The starting design is a 125-residue nanobody against the anti-sigma factor antagonist of Polymorphospora rubra. All structures and binding effects described here come from computation, not measurement.

Target sequence: MTFSTFNDLASLDALTLTWVTVGDGRVVLSVTGEVDIATSGELDRTLANVLHRPSVHRIEVDLAGLRFLDASGILALLRGSDRARRRGCQLLLTNVTPGVRRVLQITGASSVLGLGDGR

Starting nanobody: QVQLVESGGGSVQAGGSLRLSCVASGDISSIAGLGWFRQAPGKEREGVAALRTSSGSTYYADSVKGRFTVSLDNAKNTVYLQMNSLKPEDTALYYCAAAEFYFGGLLLERLVDYWGQGTQVTVSA

Backbone model:
């Protein structure tokens, strides 16, 4: 018998961040799980740490695993984007689901984060 | 794919109580938000209550705060809406809703991925 259940607090890491250098100063940061007030600081610190590396000029933030985002998470992404811009580094979002895209559009963050209306 | 089946609707006099149930089946491990919407005759569908599956946090429309409680029994894959102190203006078709991506607060209708068929609640004066 196969049972699928909703996730619960005891069985989940709320946020998992991993990154790899993929060559030519490019980093892929994978975001899995939920970004809220309790976890957004971890995202902010991770983005700052990656951007502190002198050889990095492009960060691709992979959102394929993102299941929850609130205003604090949007702010962490916006801060990361601003930090990247000030260091001459590109921050791009990849694997942006339709739900995440709609939220970023509704909140006015999509153009700042490089999504635009064009895809 | 996710299926949602509501039950528990009916008729009740003002001041009464009802408990709605929504049984979920299918690939539900990906669901981040669960909730209830309602649509009264001649009105737009509105969010009533929502629950974040990972934290159990709950959110309510102002019109139902203190009277309605949303809860999840994960062992039964069932989300409930306990409705107390019912008023005639609570008369509506109530829908269970599920979303794979959840932006906190009440569920945004545009982000709902799966809907139930609806169950009628009628509150007479």
């Amino acid at each position: 018998m196969t049972f699928s259940t909703f996730n619960d607090l005891a069985s989940l890491d709320a946020l998992t961040l991993t990154w790899v250098t993929v060559g030519d100063g490019r980093v892929v940061l994978s975001v899995t799980g939920e970004v809220d007030i309790a976890t957004s600081g971890e995202l902010d610190r991770t983005l700052a740490n990656v951007l502190h590396r002198p050889s990095v000029h492009r960060i691709e933030v992979d959102l394929a695993g993102l299941r929850f985002l609130d205003a604090s998470g949007i702010l962490a992404l916006l801060r990361g984007s601003d930090r990247a811009r000030r260091r001459g580094c590109q921050l791009l979002l990849t694997n942006v689901t339709p739900g995440v895209r709609r939220v970023l559009q509704i909140t006015g963050a999509s153009s700042v984060l490089g999504l635009g209306d064009g895809r | 794919q996710v299926q949602l089946v509501e039950s528990g609707g009916g008729s009740v006099q003002a001041g009464g109580s009802l408990r709605l149930s929504c049984v979920a089946s299918g690939d539900i491990s990906s669901i981040a938000g669960l909730g209830w919407f309602r649509q009264a005759p001649g009105k737009e569908r509105e969010g009533v209550a929502a629950l974040r599956t990972s934290s159990g946090s709950t959110y309510y429309a102002d019109s139902v705060k203190g009277r309605f409680t949303v809860s999840l029994d994960n062992a039964k894959n069932t989300v409930y809406l306990q409705m107390n102190s019912l008023k005639p203006e609570d008369t509506a078709l109530y829908y269970c809703a599920a979303a794979e991506f959840y932006f906190g607060g009440l569920l945004l209708e545009r982000l709902v991925d799966y809907w139930g068929q609806g169950t009628q609640v009628t509150v007479s004066a």

Numbering is sequential along each chain. The binder's CDR1 and nearby framework gather around target F6, while R52 in CDR2 forms salt bridges with target E34 and D36. CDR3 lies along the target's L66–D70 loop and reaches the neighbouring helices. Each mutant is compared with the reference, the best design so far.

## Mutant 1

The edit is F to Y at position 101, whose CDR3 ring packs against target L66–L69, G99 and V100. Predicted affinity decreases. No reliable pose emerges, perhaps because this largely nonpolar site accommodates a hydroxyl poorly.

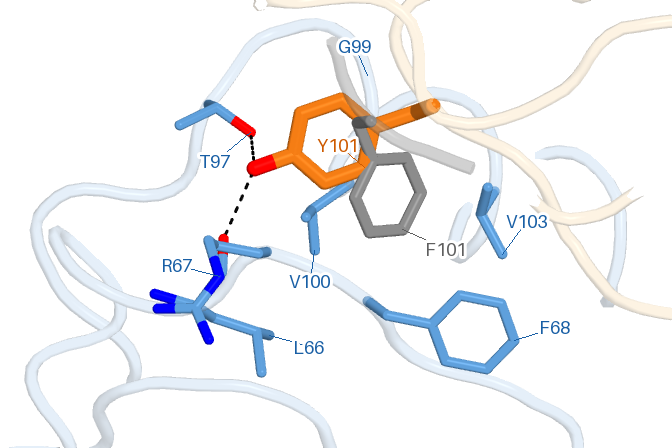
F to Y at position 101 near target L66, F68 and V100, with the old side chain gray, the new one orange and target residues blue. Throughout, dashed lines are the polar contacts of just the one model drawn; the text follows the consensus of the predictions, so the two can differ.

## Mutant 2

R to T at position 110 replaces a CDR3 residue that grazes target R102 and I106. The modelled interface improves, and this becomes the reference. T110 only brushes target R102, but binder L111 gains target V103 and binder S29 gains a backbone hydrogen bond with target T5. Removing a positive charge beside the target's arginine may ease repulsion.

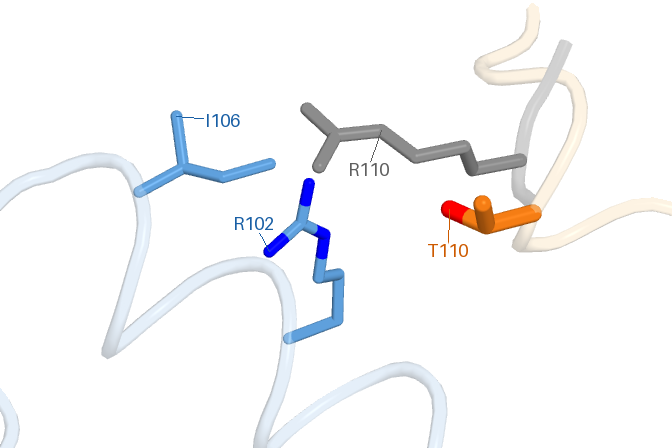
R to T at position 110, near target R102 and I106.

## Mutant 3

This mutant combines F to W at position 103, which packs on target L69, D70, I74 and V103, with T to K at position 110, beside target R102. It is less likely to bind, by the model. Its placement is uncertain; lysine may restore the repulsion, but the edits cannot be separated.

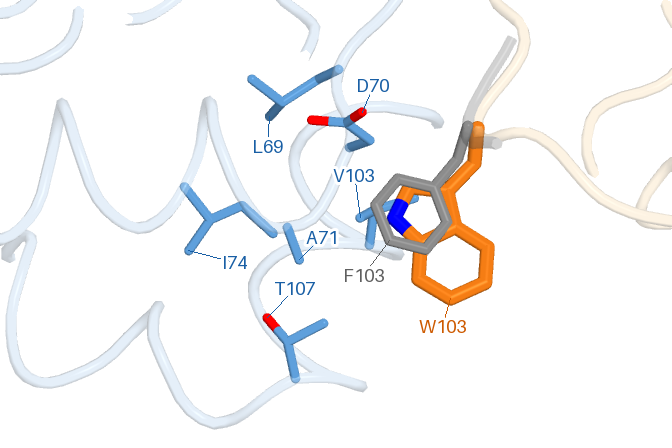
F to W at position 103, near target L69, I74 and V103.

## Mutant 4

CDR1 takes I to V at position 28, which contacts target S4–F6, and S to V at position 29, whose backbone bonds to target T5. The pair is predicted to be tolerated but is not kept. V28 retains target T5 and F6, while V29 loses its bond. New packing of binder N77 on target F6 may compensate.

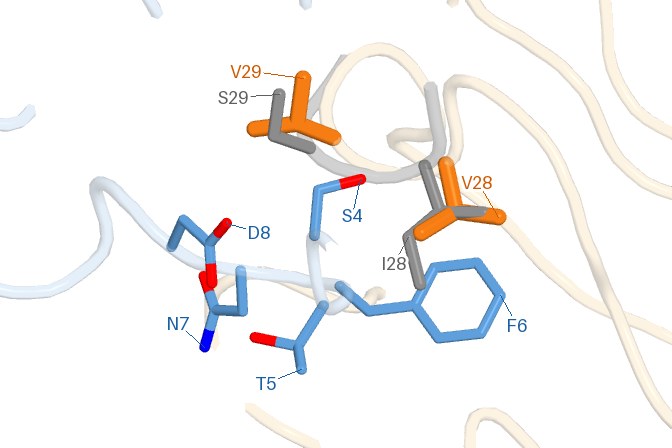
I to V at position 28 and S to V at position 29, near target S4–F6.

## Mutant 5

S to N at position 29 changes the same partner of target T5, this time alone. Predicted affinity holds about level, and the reference stays. N29 makes only glancing contact, and binder G26 loses its bond to target S4, suggesting that these bonds contribute little.

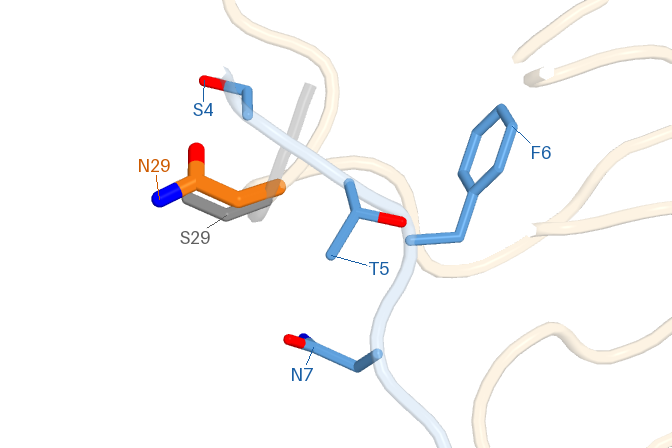
S to N at position 29, near target S4, T5 and N7.

## Mutant 6

In CDR2, T to E at position 53 replaces a residue resting on target F6. The edit is predicted to be harmful. The pose is unresolved; a longer, charged side chain may sit badly against that ring.

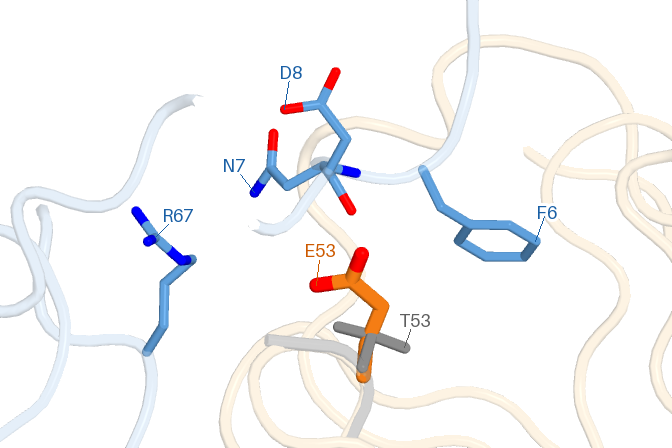
T to E at position 53, near target F6, D8 and R67.

## Mutant 7

The edits are F to M at position 103, packed between the target's loop and helices, and L to D at position 108, which skims target V103 and I106. Together they are predicted to be harmless, leaving the reference unchanged. M103 keeps only target V103, which binder L111 loses, while D108 forms a salt bridge with target R102. The charge pair may offset the lost packing.

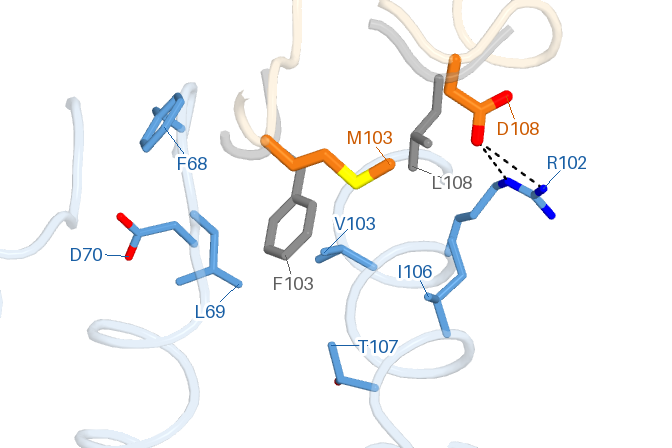
F to M at position 103 and L to D at position 108, near target L69, R102 and V103.

## Mutant 8

R to L at position 52 removes the partner of target E34 and D36. With it come F to Q at position 101, against the target's L66–L69 stretch, and L to P at position 111, on target G99 and V103. The modelled interface deteriorates sharply. No dependable pose remains, plausibly because salt bridges and hydrophobic packing are sacrificed together.

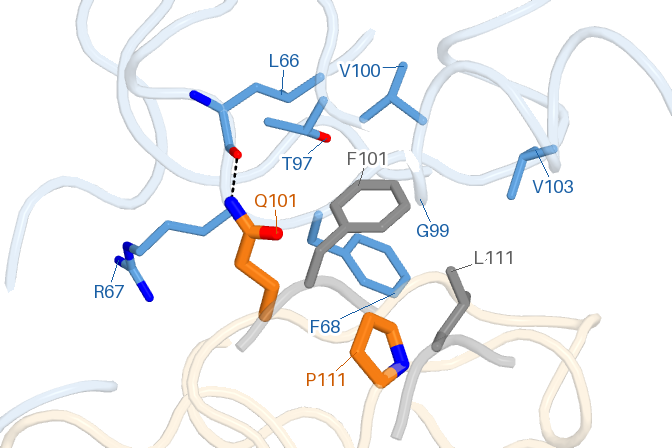
F to Q at position 101 and L to P at position 111, near target F68, G99 and V103.

## Mutant 9

S to D at position 29 alters the backbone partner of target T5, and S to G at position 54 removes a hydroxyl bonded to target E34. Predicted affinity increases greatly, making this the reference.

The pose shifts. D29 touches target M1 and makes backbone hydrogen bonds to target S4 and R67, G54 pairs with the backbone of target F6, and binder I28 now packs on target M1–F3. Glycine's flexibility and aspartate's charge near target R67 could both help, though neither is tested alone.

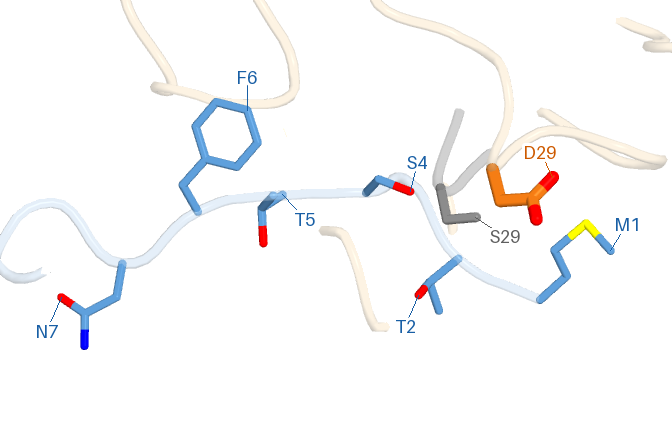
S to D at position 29, near target M1, T2 and S4.

## Mutant 10

L to F at position 34 enlarges a CDR1 residue touching target F3, and T to Y at position 110 enlarges one grazing target R102. The combination is predicted to be very damaging. Y110 packs on target R102 and I106, but F34 has no stable contact, and binder A24 and I28 lose contacts with target M1–F3. Those losses may outweigh the gain.

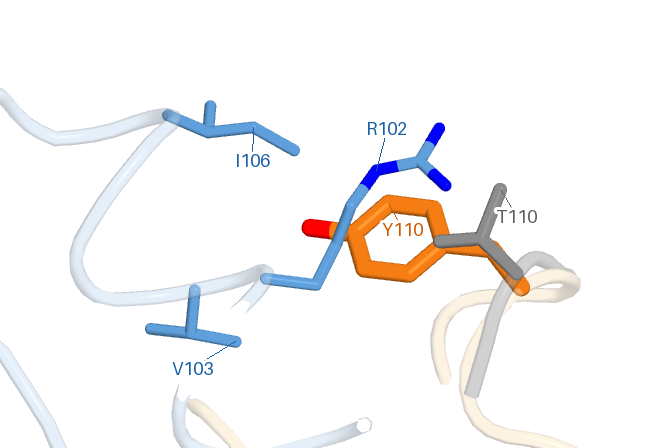
T to Y at position 110, near target R102, V103 and I106.

## Mutant 11

F to Y at position 101 and F to Y at position 103 add hydroxyls to the rings lying between target L69 and the helices. By the model, this mutant is far less likely to bind. It finds no settled pose, consistent with a cost for burying polar groups.

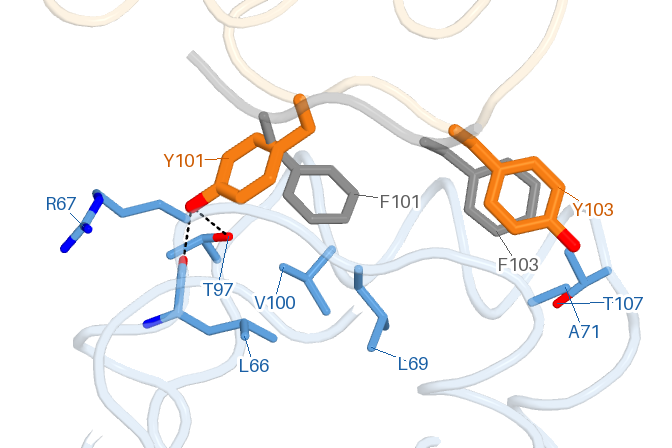
F to Y at positions 101 and 103, near target L66, L69, V100 and T107.

## Mutant 12

F to V at position 101 shrinks the side chain spanning target L66–L69, G99, V100 and V103. Predicted affinity decreases steeply. Valine reaches only target G99 and V100, so the site apparently needs size as well as nonpolar character.

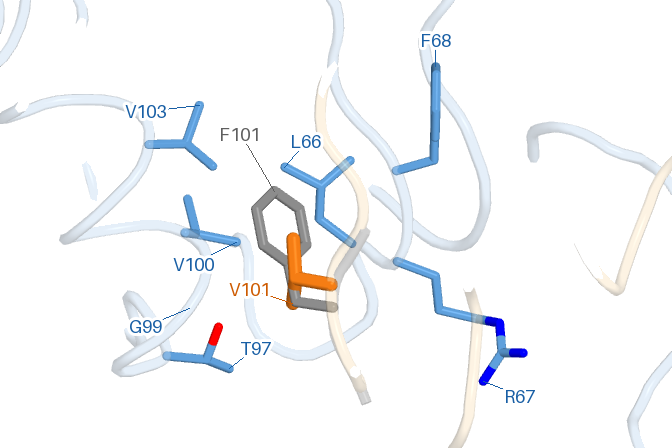
F to V at position 101, near target F68, G99 and V100.

## Mutant 13

Here I to T at position 28, on target M1–F3, joins F to Y at position 101, between the target's loop and helix. Added to these is Y to I at position 102, which packs on target F68 and pairs backbones with target R67 and L69. The set is predicted to be very harmful. The pose is uncertain; Y101 is a suspect, having been unfavorable alone.

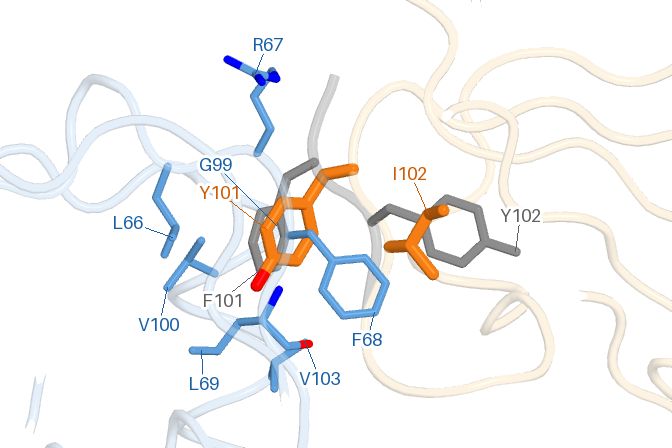
F to Y at position 101 and Y to I at position 102, near target R67, F68 and L69.

## Mutant 14

The edits are L to N at position 34, on target F3; R to W at position 52, paired with target E34 and D36; and Y to F at position 102, on target F68. The modelled interface deteriorates badly. F102 preserves its contacts, but N34 lets go and other packing on target M1–F3 disappears. W52 hydrogen-bonds to target E34 and packs nearby, probably a poor substitute for salt bridges.

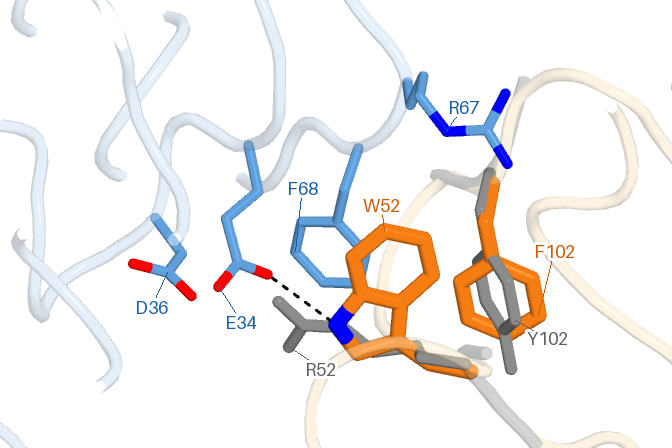
R to W at position 52 and Y to F at position 102, near target E34, D36 and F68.

## Mutant 15

I to T at position 28, now alone, replaces the side chain packed on target M1–F3. This is predicted to be highly damaging. T28 touches target F6 instead, and binder D29 loses target M1 and R67. In this setting, isoleucine seems to steady CDR1 against the target's N-terminus.

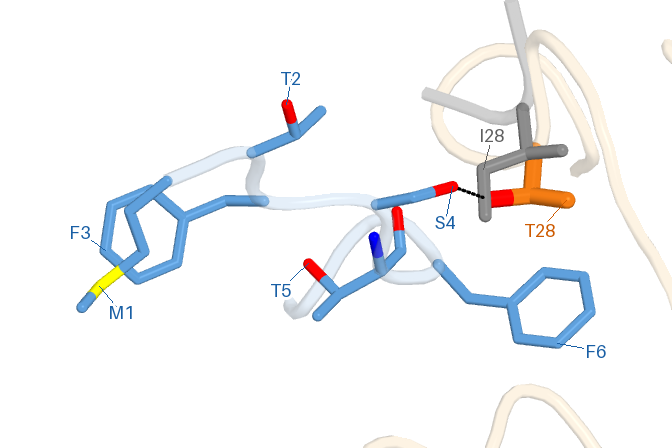
I to T at position 28, near target M1–F6.

## Mutant 16

I to T at position 28 returns, again altering the contact with target M1–F3. It accompanies Y to V at position 102, on target F68, and F to W at position 103, on target L69, D70, I74, V103 and T107. The combination is predicted to be advantageous and becomes the reference.

T28 has no lasting contact, while V102 and W103 keep their predecessors' partners. Binder R52, G54 and S55 gain contacts with target E34. Tryptophan may fill its site better and reduce reliance on the target's N-terminus, but no single edit can be credited.

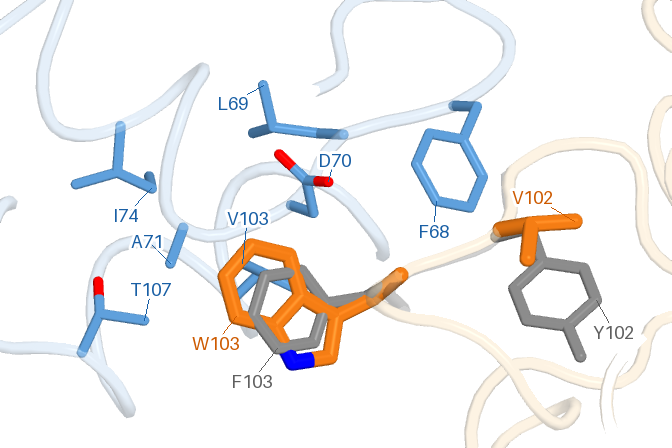
F to W at position 103 and Y to V at position 102, near target F68, L69, I74 and T107.

## Mutant 17

G to S at position 54 changes a backbone partner of target E34. Alongside are W to F at position 103, against the target's helices, and T to G at position 110, near target R102. Binding is much less likely, by the model. The pose shifts: S54 still bonds to target E34, but F103 misses target I74, and binder D29 and T53 lose their bonds to target R67. The smaller ring and altered CDR2 may both contribute.

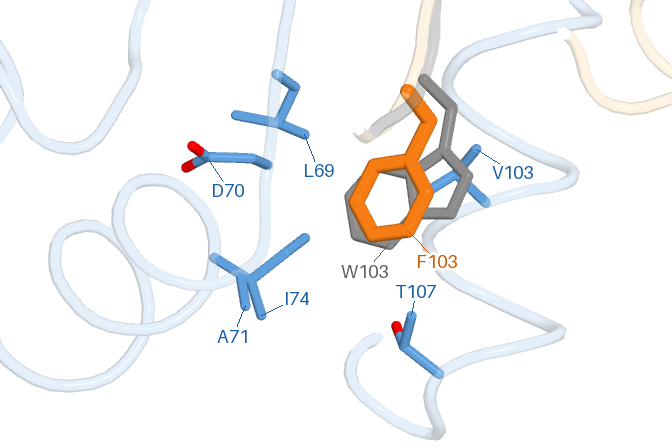
W to F at position 103, near target L69, I74 and V103.

## What the target favors

Mutant 16 is the best design, with a confidently modelled interface and far higher predicted affinity than the start. It carries T28, D29, G54, V102, W103 and T110.

Final nanobody: QVQLVESGGGSVQAGGSLRLSCVASGDTDSIAGLGWFRQAPGKEREGVAALRTGSGSTYYADSVKGRFTVSLDNAKNTVYLQMNSLKPEDTALYYCAAAEFVWGGLLLETLVDYWGQGTQVTVSA

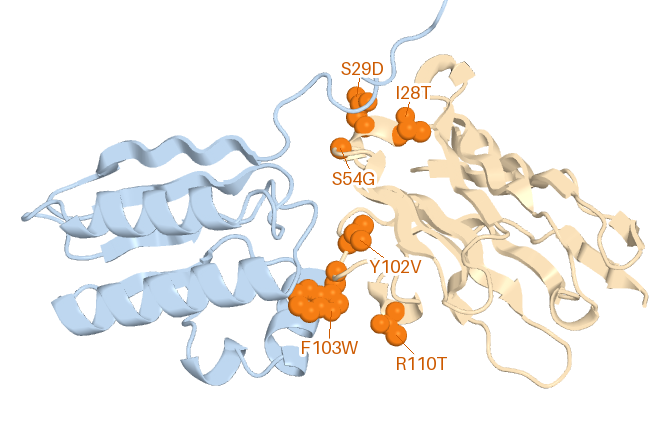
The final complex, with the target pale blue, the binder pale orange and side chains that differ from the start as orange spheres.

The predictions favor a hydrophobic CDR3 between the target's L66–D70 loop and its helices. Binder position 101 suits phenylalanine, with both tyrosine and valine unfavorable. Position 103 suits a large hydrophobic side chain, with tryptophan favored only in combination. Position 102 bonds through its backbone, and valine can serve there.

On the polar side, the predictions favor binder R52 facing target E34 and D36, threonine rather than glutamate at binder position 53, and the pairing of binder D29 with G54. Beside target R102, a small neutral residue at binder position 110 is preferred to a positive one. Polar substitutions at binder position 101 are best avoided, as is removing binder I28 on its own while it holds the target's N-terminus.